Side-chain replacements in a nanobody directed at a Bacillus DUF3846 protein

The starting design was a 120-residue nanobody modelled against a DUF3846 domain-containing protein from Bacillus. All structures and binding outcomes described here were computed, and none was measured. Residues are numbered sequentially along each chain, without an antibody numbering scheme.

Target sequence: MWREQKMQGIDILVKENGSFKWKSNKVTSQDDIYKIVGVTQEHITLPHNIYLVVNDEAEKEPGNINLMMLWDDEPFSHHPVFGPVFLTGVTEAGQFISLTDFQKKWIARHLAHVALKNGMNVLAIDLRNGGAIA

Starting nanobody: EVQLVESGGGLVQAGGSLRLSCAASGFIDGIALLTWYRQAPGKEREWVAAILLGVILNYADSVKGRFTISRDNSKNTVYLQMNSLKPEDTAVYYCNVADPKYGRVLSSYWGQGTQVTVSS

The two are predicted to dock like this:
Amino acid sequence: MWREQKMQGIDILVKENGSFKWKSNKVTSQDDIYKIVGVTQEHITLPHNIYLVVNDEAEKEPGNINLMMLWDDEPFSHHPVFGPVFLTGVTEAGQFISLTDFQKKWIARHLAHVALKNGMNVLAIDLRNGGAIA
Amino acid sequence: EVQLVESGGGLVQAGGSLRLSCAASGFIDGIALLTWYRQAPGKEREWVAAILLGVILNYADSVKGRFTISRDNSKNTVYLQMNSLKPEDTAVYYCNVADPKYGRVLSSYWGQGTQVTVSS
């Protein structure tokens, strides 16, 4: 009875503006997701079945930059991401599932810092060289 | 629709300076990635300098330390200050405005170009 009343949850990593750390969180419903990224979501596909989930309607202003994505692209490797976000594991069908320990270690090994002209320092996920560590 | 007008090109001797302007008219939705490109005769168009959100800057290796991109926050105008010009910098210079979305460019507008000629 008590076990059946527990809501199933998935373990994700949440990052909010101004933080340089990912916080573990457990989400059990769409309402939990809406509180983080709002109702209009988009995702960025990362290696190893990881999604970065973002608010598609976040204000796109320099002060709202939360994270930088770095990948091999021109004229920039730098791709800003705005507002609160989360990382989650994903099935091939696109369902959100808990991040594994491997995925969390992979994420941690690909973090970098970027300094902006306006004096902000922003955490980055570094996917350059196909996500390989130099 | 966005219309872009480049200006400030001309003939200059090697070692000289020019300042290019790119004035945008019309509505630019959200963030603009503003990029200067150039195209020399018989060559492919190449990017030179870019500014995103006024706070993220990048330069091609061939122009680092000599060129400076900037944006006037009170205007829809982007500048390219070109110093220590070399004959190799001779090209038509174009500005481009794009609205990037997480590694994709959703819209892109080009100016007509302005000629820069550097004599030796």

The binder sat mainly on the target loop running from E74 to S77 and the strand that follows it. Binder L33, W47, A50 and N58 gathered around target P75, while the CDR2 residues L52, L53, V55 and I56 covered a largely nonpolar surface extending from F76 and P80 to L116. In CDR3, K101 formed a salt bridge with target D56, and Y102 lay against target I44, V54 and V81. Each step below was made on the best design so far, called the current lead.

The first step, P100V, replaced a CDR3 proline that had no steady contact with the target. When it was introduced into the starting design, predicted binding improved, and the variant became the current lead. The valine made no steady contact either, so contacts did not explain the gain. Removing the proline ring may have let the loop adopt a more suitable shape.

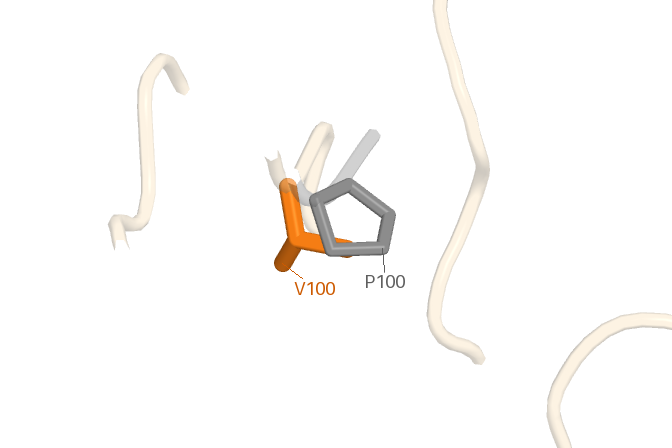
P100V, with no target residue near enough to draw; in the close-ups, the old side chain is gray, the new one orange and target residues blue. These views use one predicted model apiece and draw its polar contacts as dashes; the text counts only contacts that most of the models share.

Step two was L53Y, at a CDR2 leucine that rested on target P80 and F82. Given this replacement, the model expected diminished binding. The tyrosine kept those partners and reached target K60, but binder I31 lost K60 and F82, and binder T35 lost P75. The larger ring probably disturbed the neighboring packing.

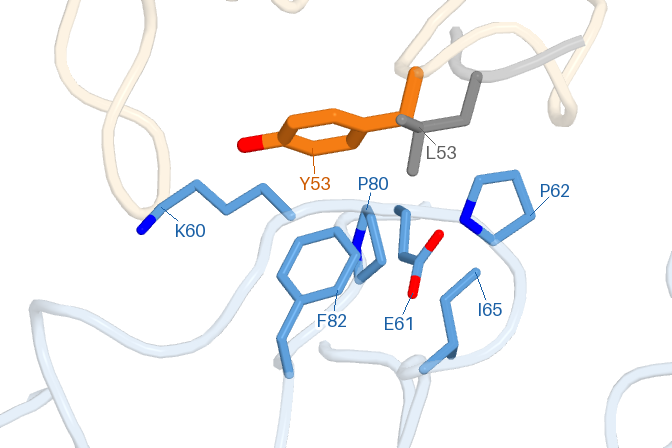
L53Y among target K60, I65, P80 and F82.

Step three paired L53P, at the same leucine, with L57R, at a leucine touching target K117. Placed in the current lead, the pair shifted predicted binding sharply for the worse, and no reliable pose emerged. Proline could have distorted CDR2, and arginine would have brought a positive charge beside a lysine, but the effects were not separated.

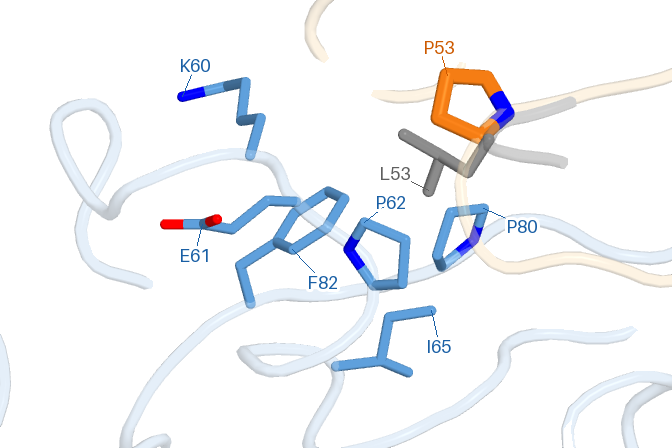
L53P laid onto the earlier design's pose, near target I65, P80 and F82.

Step four combined L53F, V55A and N58Q. Besides the L53 contacts, this involved V55, which touched target P62, L116 and N118 and made a backbone hydrogen bond with K117, and N58, which touched F76 and hydrogen-bonded to the P75 backbone. Against the current lead, the variant lost heavily on predicted affinity and could not be placed with confidence. Crowding at 53, reduced packing at 55 or a displaced amide at 58 might each have contributed.

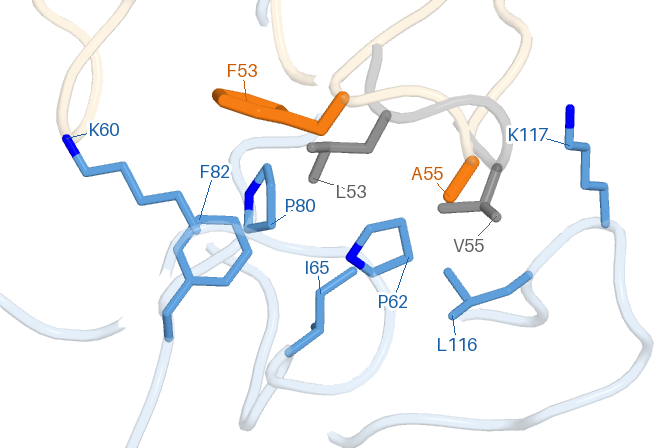
L53F and V55A with target P62, P80, F82, L116 and K117.

In step five, L52D and L53T replaced adjacent leucines that together covered target F76, P80 and F82. Relative to the current lead, they greatly weakened the predicted association, leaving the pose uncertain. A carboxylate and a hydroxyl were plausibly poor partners for this nonpolar surface.

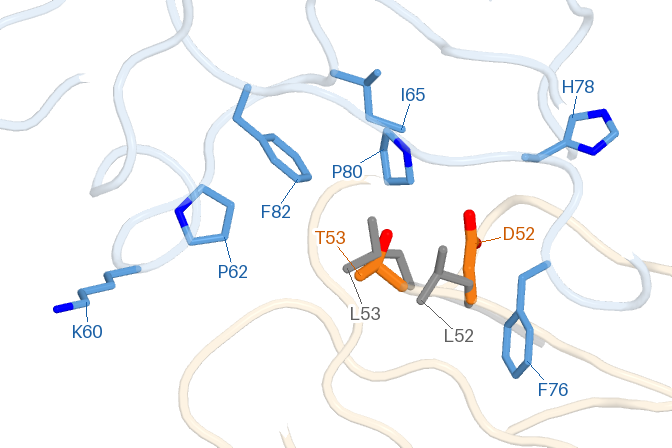
L53T and L52D near target F76, H78, P80 and F82.

Step six introduced L52N, N58R and G103R. L52 had lain on target F76 and P80, N58 had engaged P75 and F76, and the G103 backbone had hydrogen-bonded to H79. For this variant, predicted affinity improved, and all three replacements were carried forward. N52 only grazed target H78 and P80, but R58 formed a salt bridge with E74 and hydrogen bonds with S77 and H78, while R103 lay on W71 and paired with D73. Nearby contacts also rearranged, with the backbone of binder Y102 now bonding to H79 and binder I31 moving from K60 to E59. The arginines appeared well matched to the acidic loop, although no single replacement could be credited.

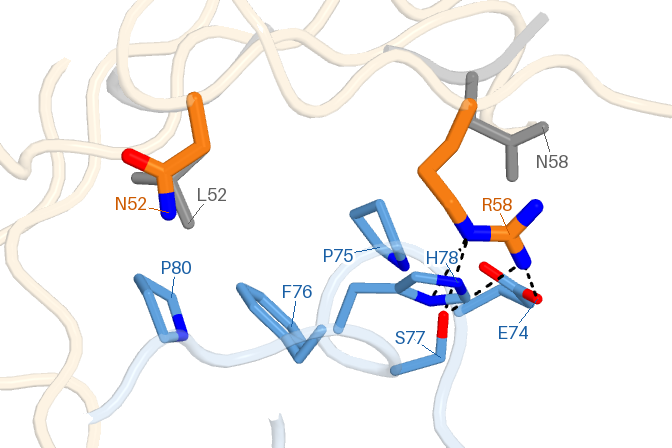
N58R and L52N beside the target stretch from E74 to H78, with P80.

Step seven, R58G, removed the side chain that engaged target E74, S77 and H78. When it was introduced into the current lead, predicted binding declined steeply and the model found no dependable pose. This single replacement suggested that the lead relied on R58, though the added flexibility of glycine may also have mattered.

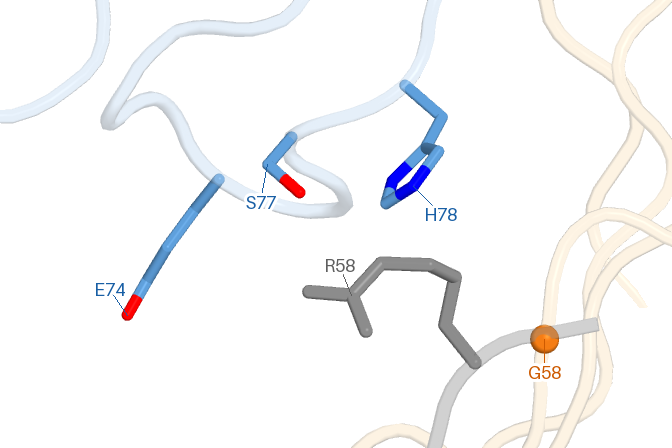
R58G with target E74, S77 and H78.

Step eight joined R58G to R103Y, at the arginine contacting target W71 and D73. Given both, the model expected greatly diminished binding and offered no convincing placement. Both salt bridges to the acidic loop were forfeited, but R58G alone had already been costly, so little could be learned about the tyrosine.

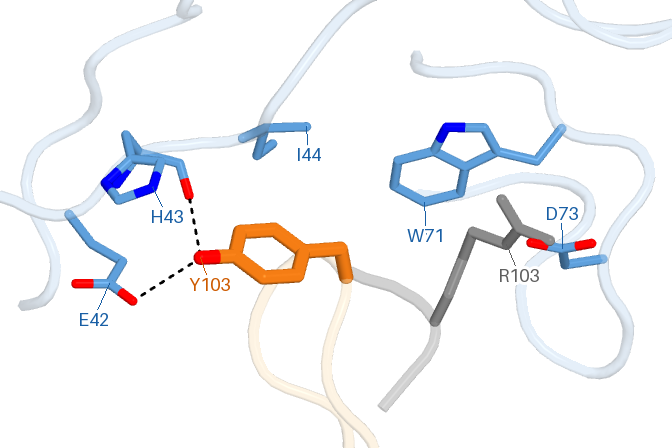
R103Y near target E42, I44, W71 and D73.

Step nine combined L33N and V100A. L33 in CDR1 lay on target P75 and F76, and V100 by now touched F76 and made a backbone hydrogen bond to H79. In the current lead, these replacements shifted predicted binding very unfavorably, with no trustworthy pose. Both reduced the nonpolar surface offered to F76, a likely shared cause.

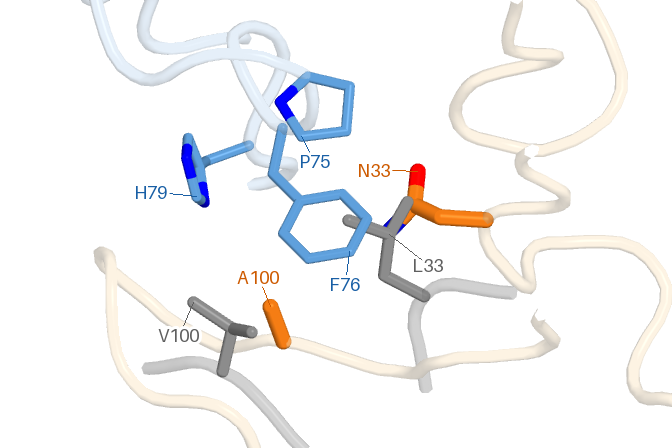
L33N and V100A around target P75, F76 and H79.

Step ten, L53V, shortened the leucine then in contact with target I65, P80 and F82. Against the current lead, the variant roughly tied on predicted affinity and was not retained. Valine made only slight contact with the same residues. Close packing here therefore seemed dispensable, and a smaller aliphatic group was more easily accommodated than tyrosine had been.

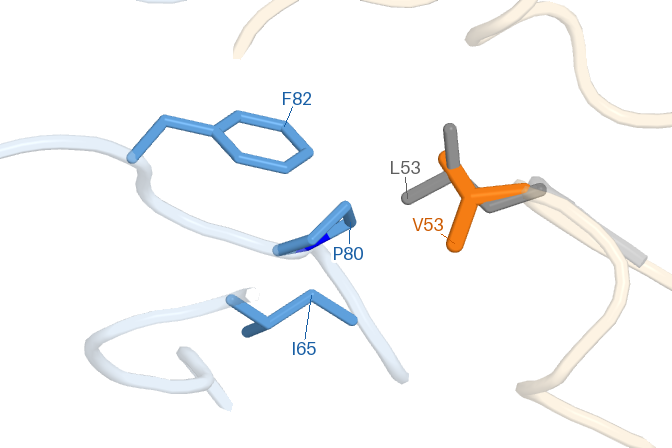
L53V facing target I65, P80 and F82.

Step eleven was T35K, at a small residue resting against target P75. Relative to the current lead, it severely weakened the predicted association, and the pose became unreliable. Although acidic E74 was nearby, a long charged side chain probably could not fit the space against the proline.

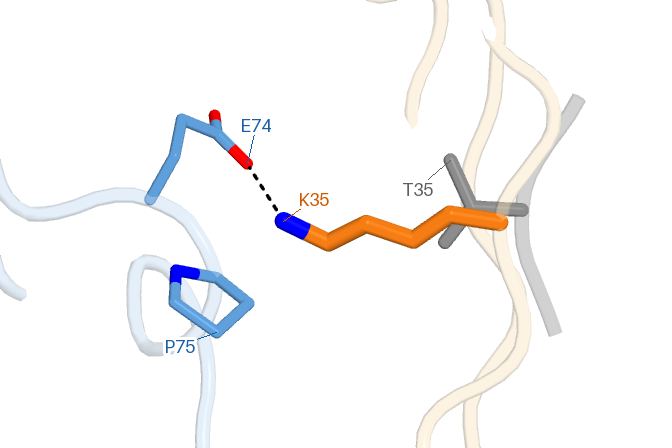
T35K beside target E74 and P75.

Step twelve brought together L33K, L57R and R103L, at residues that touched, respectively, target P75 and F76, K117, and W71 and D73. For this variant, predicted affinity declined markedly, and no pose was well supported. Positive charge had been added at two nonpolar binder positions and removed from beside an aspartate, and any of these changes could have been responsible.

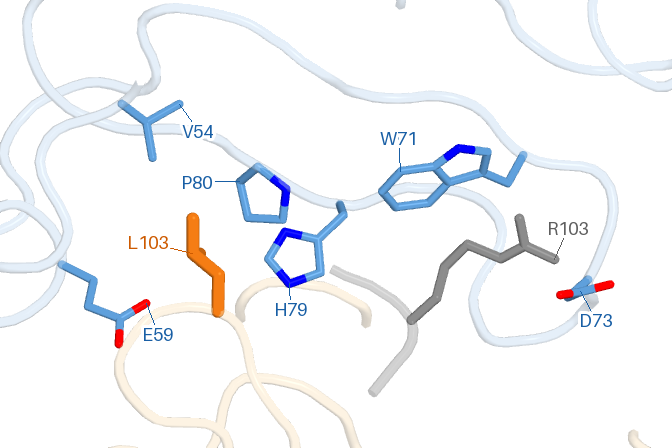
R103L laid onto the earlier design's pose, near target W71, D73 and H79.

Step thirteen comprised N52K, V55I and V105M. N52 lightly touched target H78 and P80, V55 lay along L116 to N118, and V105 in CDR3 rested on F76. When these entered the current lead, predicted binding fell sharply and the binder could not be positioned reliably. Each side chain was larger than its predecessor, so crowding was possible, as was an unfavorable burial of the lysine.

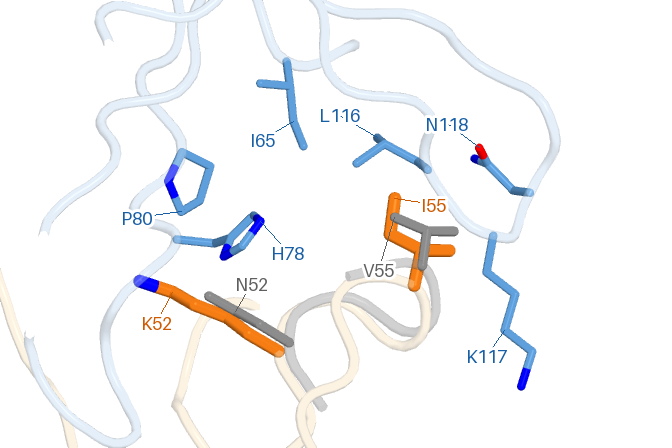
V55I and N52K with target H78, P80, L116, K117 and N118.

Step fourteen, I56A, truncated a CDR2 isoleucine nestled among target I65, M68, H78 and P80. Given this replacement, the model expected much weaker binding. Alanine made no steady contact and the pose shifted. Binder L53 lost I65 and V55 lost N118, although R58 gained a hydrogen bond to the P75 backbone. The isoleucine apparently seated CDR2 by filling this largely hydrophobic site.

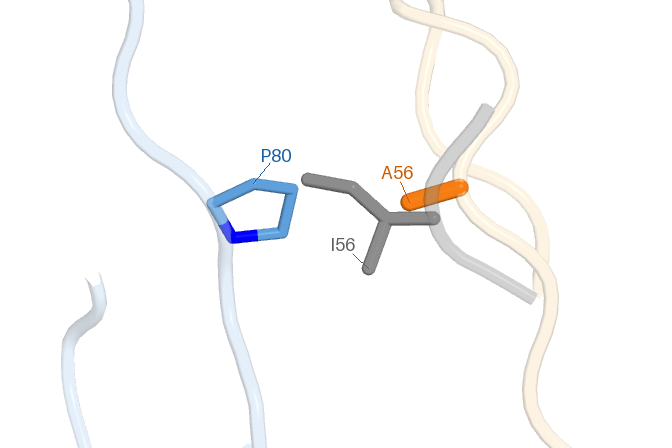
I56A near target P80, with the old binder laid onto the new pose.

Step fifteen combined I31E, V55D and R103G. I31 touched target E59, V55 bordered L116 to N118, and R103 engaged W71 and D73. Placed in the current lead, the set moved predicted binding far in the unfavorable direction, without a credible pose. Possible causes included repulsion from E59, a carboxylate against L116 and the loss of the arginine's contacts.

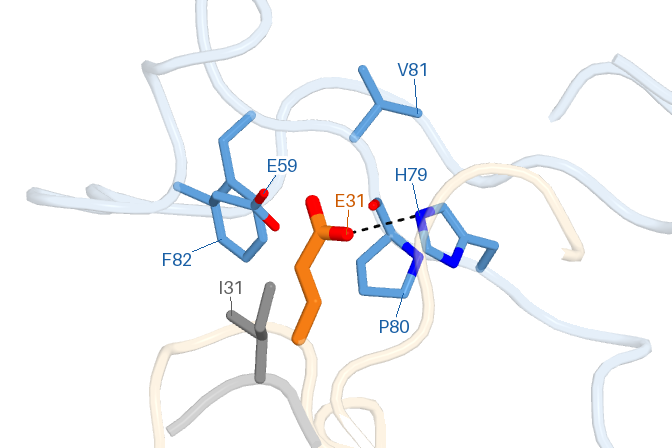
I31E near target E59, H79, P80 and F82.

Step sixteen introduced I31Y, T35F and I56S, at residues contacting target E59, P75 and the site around I65 and M68, respectively. Against the current lead, the variant lost badly on predicted affinity, and its placement was uncertain. In view of I56A, shortening residue 56 might have sufficed, so the two aromatic replacements could not be judged individually.

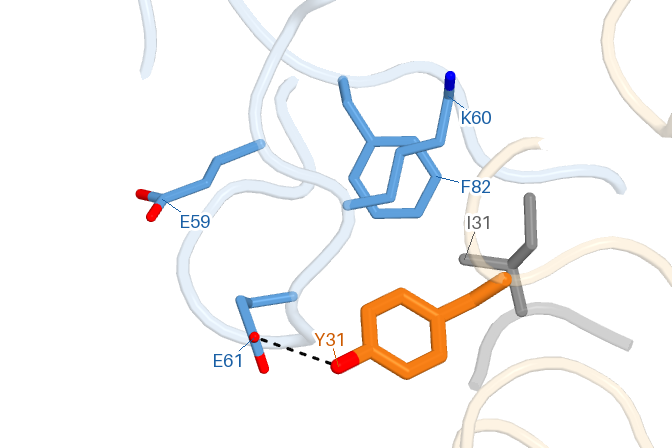
I31Y with target E59, K60, E61 and F82.

Step seventeen paired D99R with Y102W in CDR3. D99 had no steady target contact, whereas Y102 lay against target E42, I44, V54, W71 and H79. Relative to the current lead, the pair strengthened the predicted association and was retained. R99 formed a salt bridge with target E59. W102 exchanged the W71 contact for one with V81 and kept the others, including the backbone hydrogen bond to H79, while binder R58 lost its hydrogen bonds to S77 and H78. The charge reversal probably suited the acidic surroundings, and the indole may have filled its site better, but neither was tested alone.

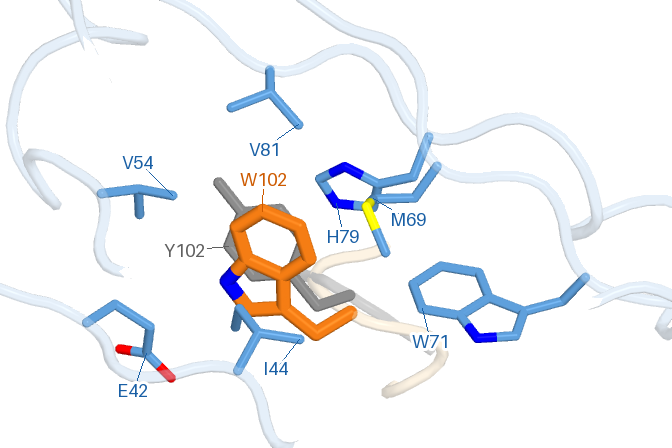
Y102W among target E42, I44, V54, W71, H79 and V81.

This variant was the best design overall, carrying L52N, N58R, D99R, P100V, Y102W and G103R. Its predicted binding was far better than that of the starting design, and its interface was modelled with confidence.

Final nanobody: EVQLVESGGGLVQAGGSLRLSCAASGFIDGIALLTWYRQAPGKEREWVAAINLGVILRYADSVKGRFTISRDNSKNTVYLQMNSLKPEDTAVYYCNVARVKWRRVLSSYWGQGTQVTVSS

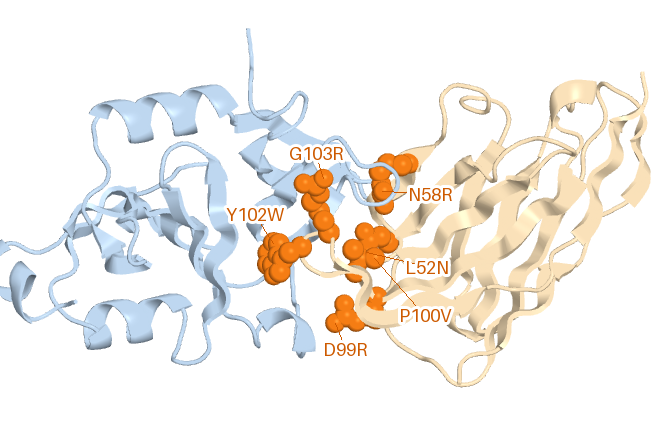
The final complex, with the target pale blue, the binder pale orange and side chains that differ from the start shown as orange spheres.

Taken together, the predictions favored a nonpolar core bordered by positive charge. In the core, binder I56 filled the site formed by target I65, M68, H78 and P80, and L33, T35, W47, V100 and V105 surrounded P75 and F76. An aromatic residue at 102 covered target I44 and V54, and the backbones of binder residues 55 and 102 bonded to K117 and H79. At the border, binder R58 paired with target E74, R99 with E59, K101 with D56 and E59, and R104 with E42. R103 lay on W71, though its salt bridge to D73 was absent from the final model.

The clearest guidance came from single replacements, which favored keeping arginine at 58, a large hydrophobic side chain at 56, a compact residue at 35, leucine or valine at 53, and valine over proline at 100. They argued against truncating 56 or 58, placing tyrosine at 53 or introducing lysine at 35. Charged or polar residues at 31, 33, 55 and 57 appeared only in poorly performing combinations, and so warranted a more tentative caution. Positive charge seemed useful where it could reach a target carboxylate without disturbing the nonpolar core.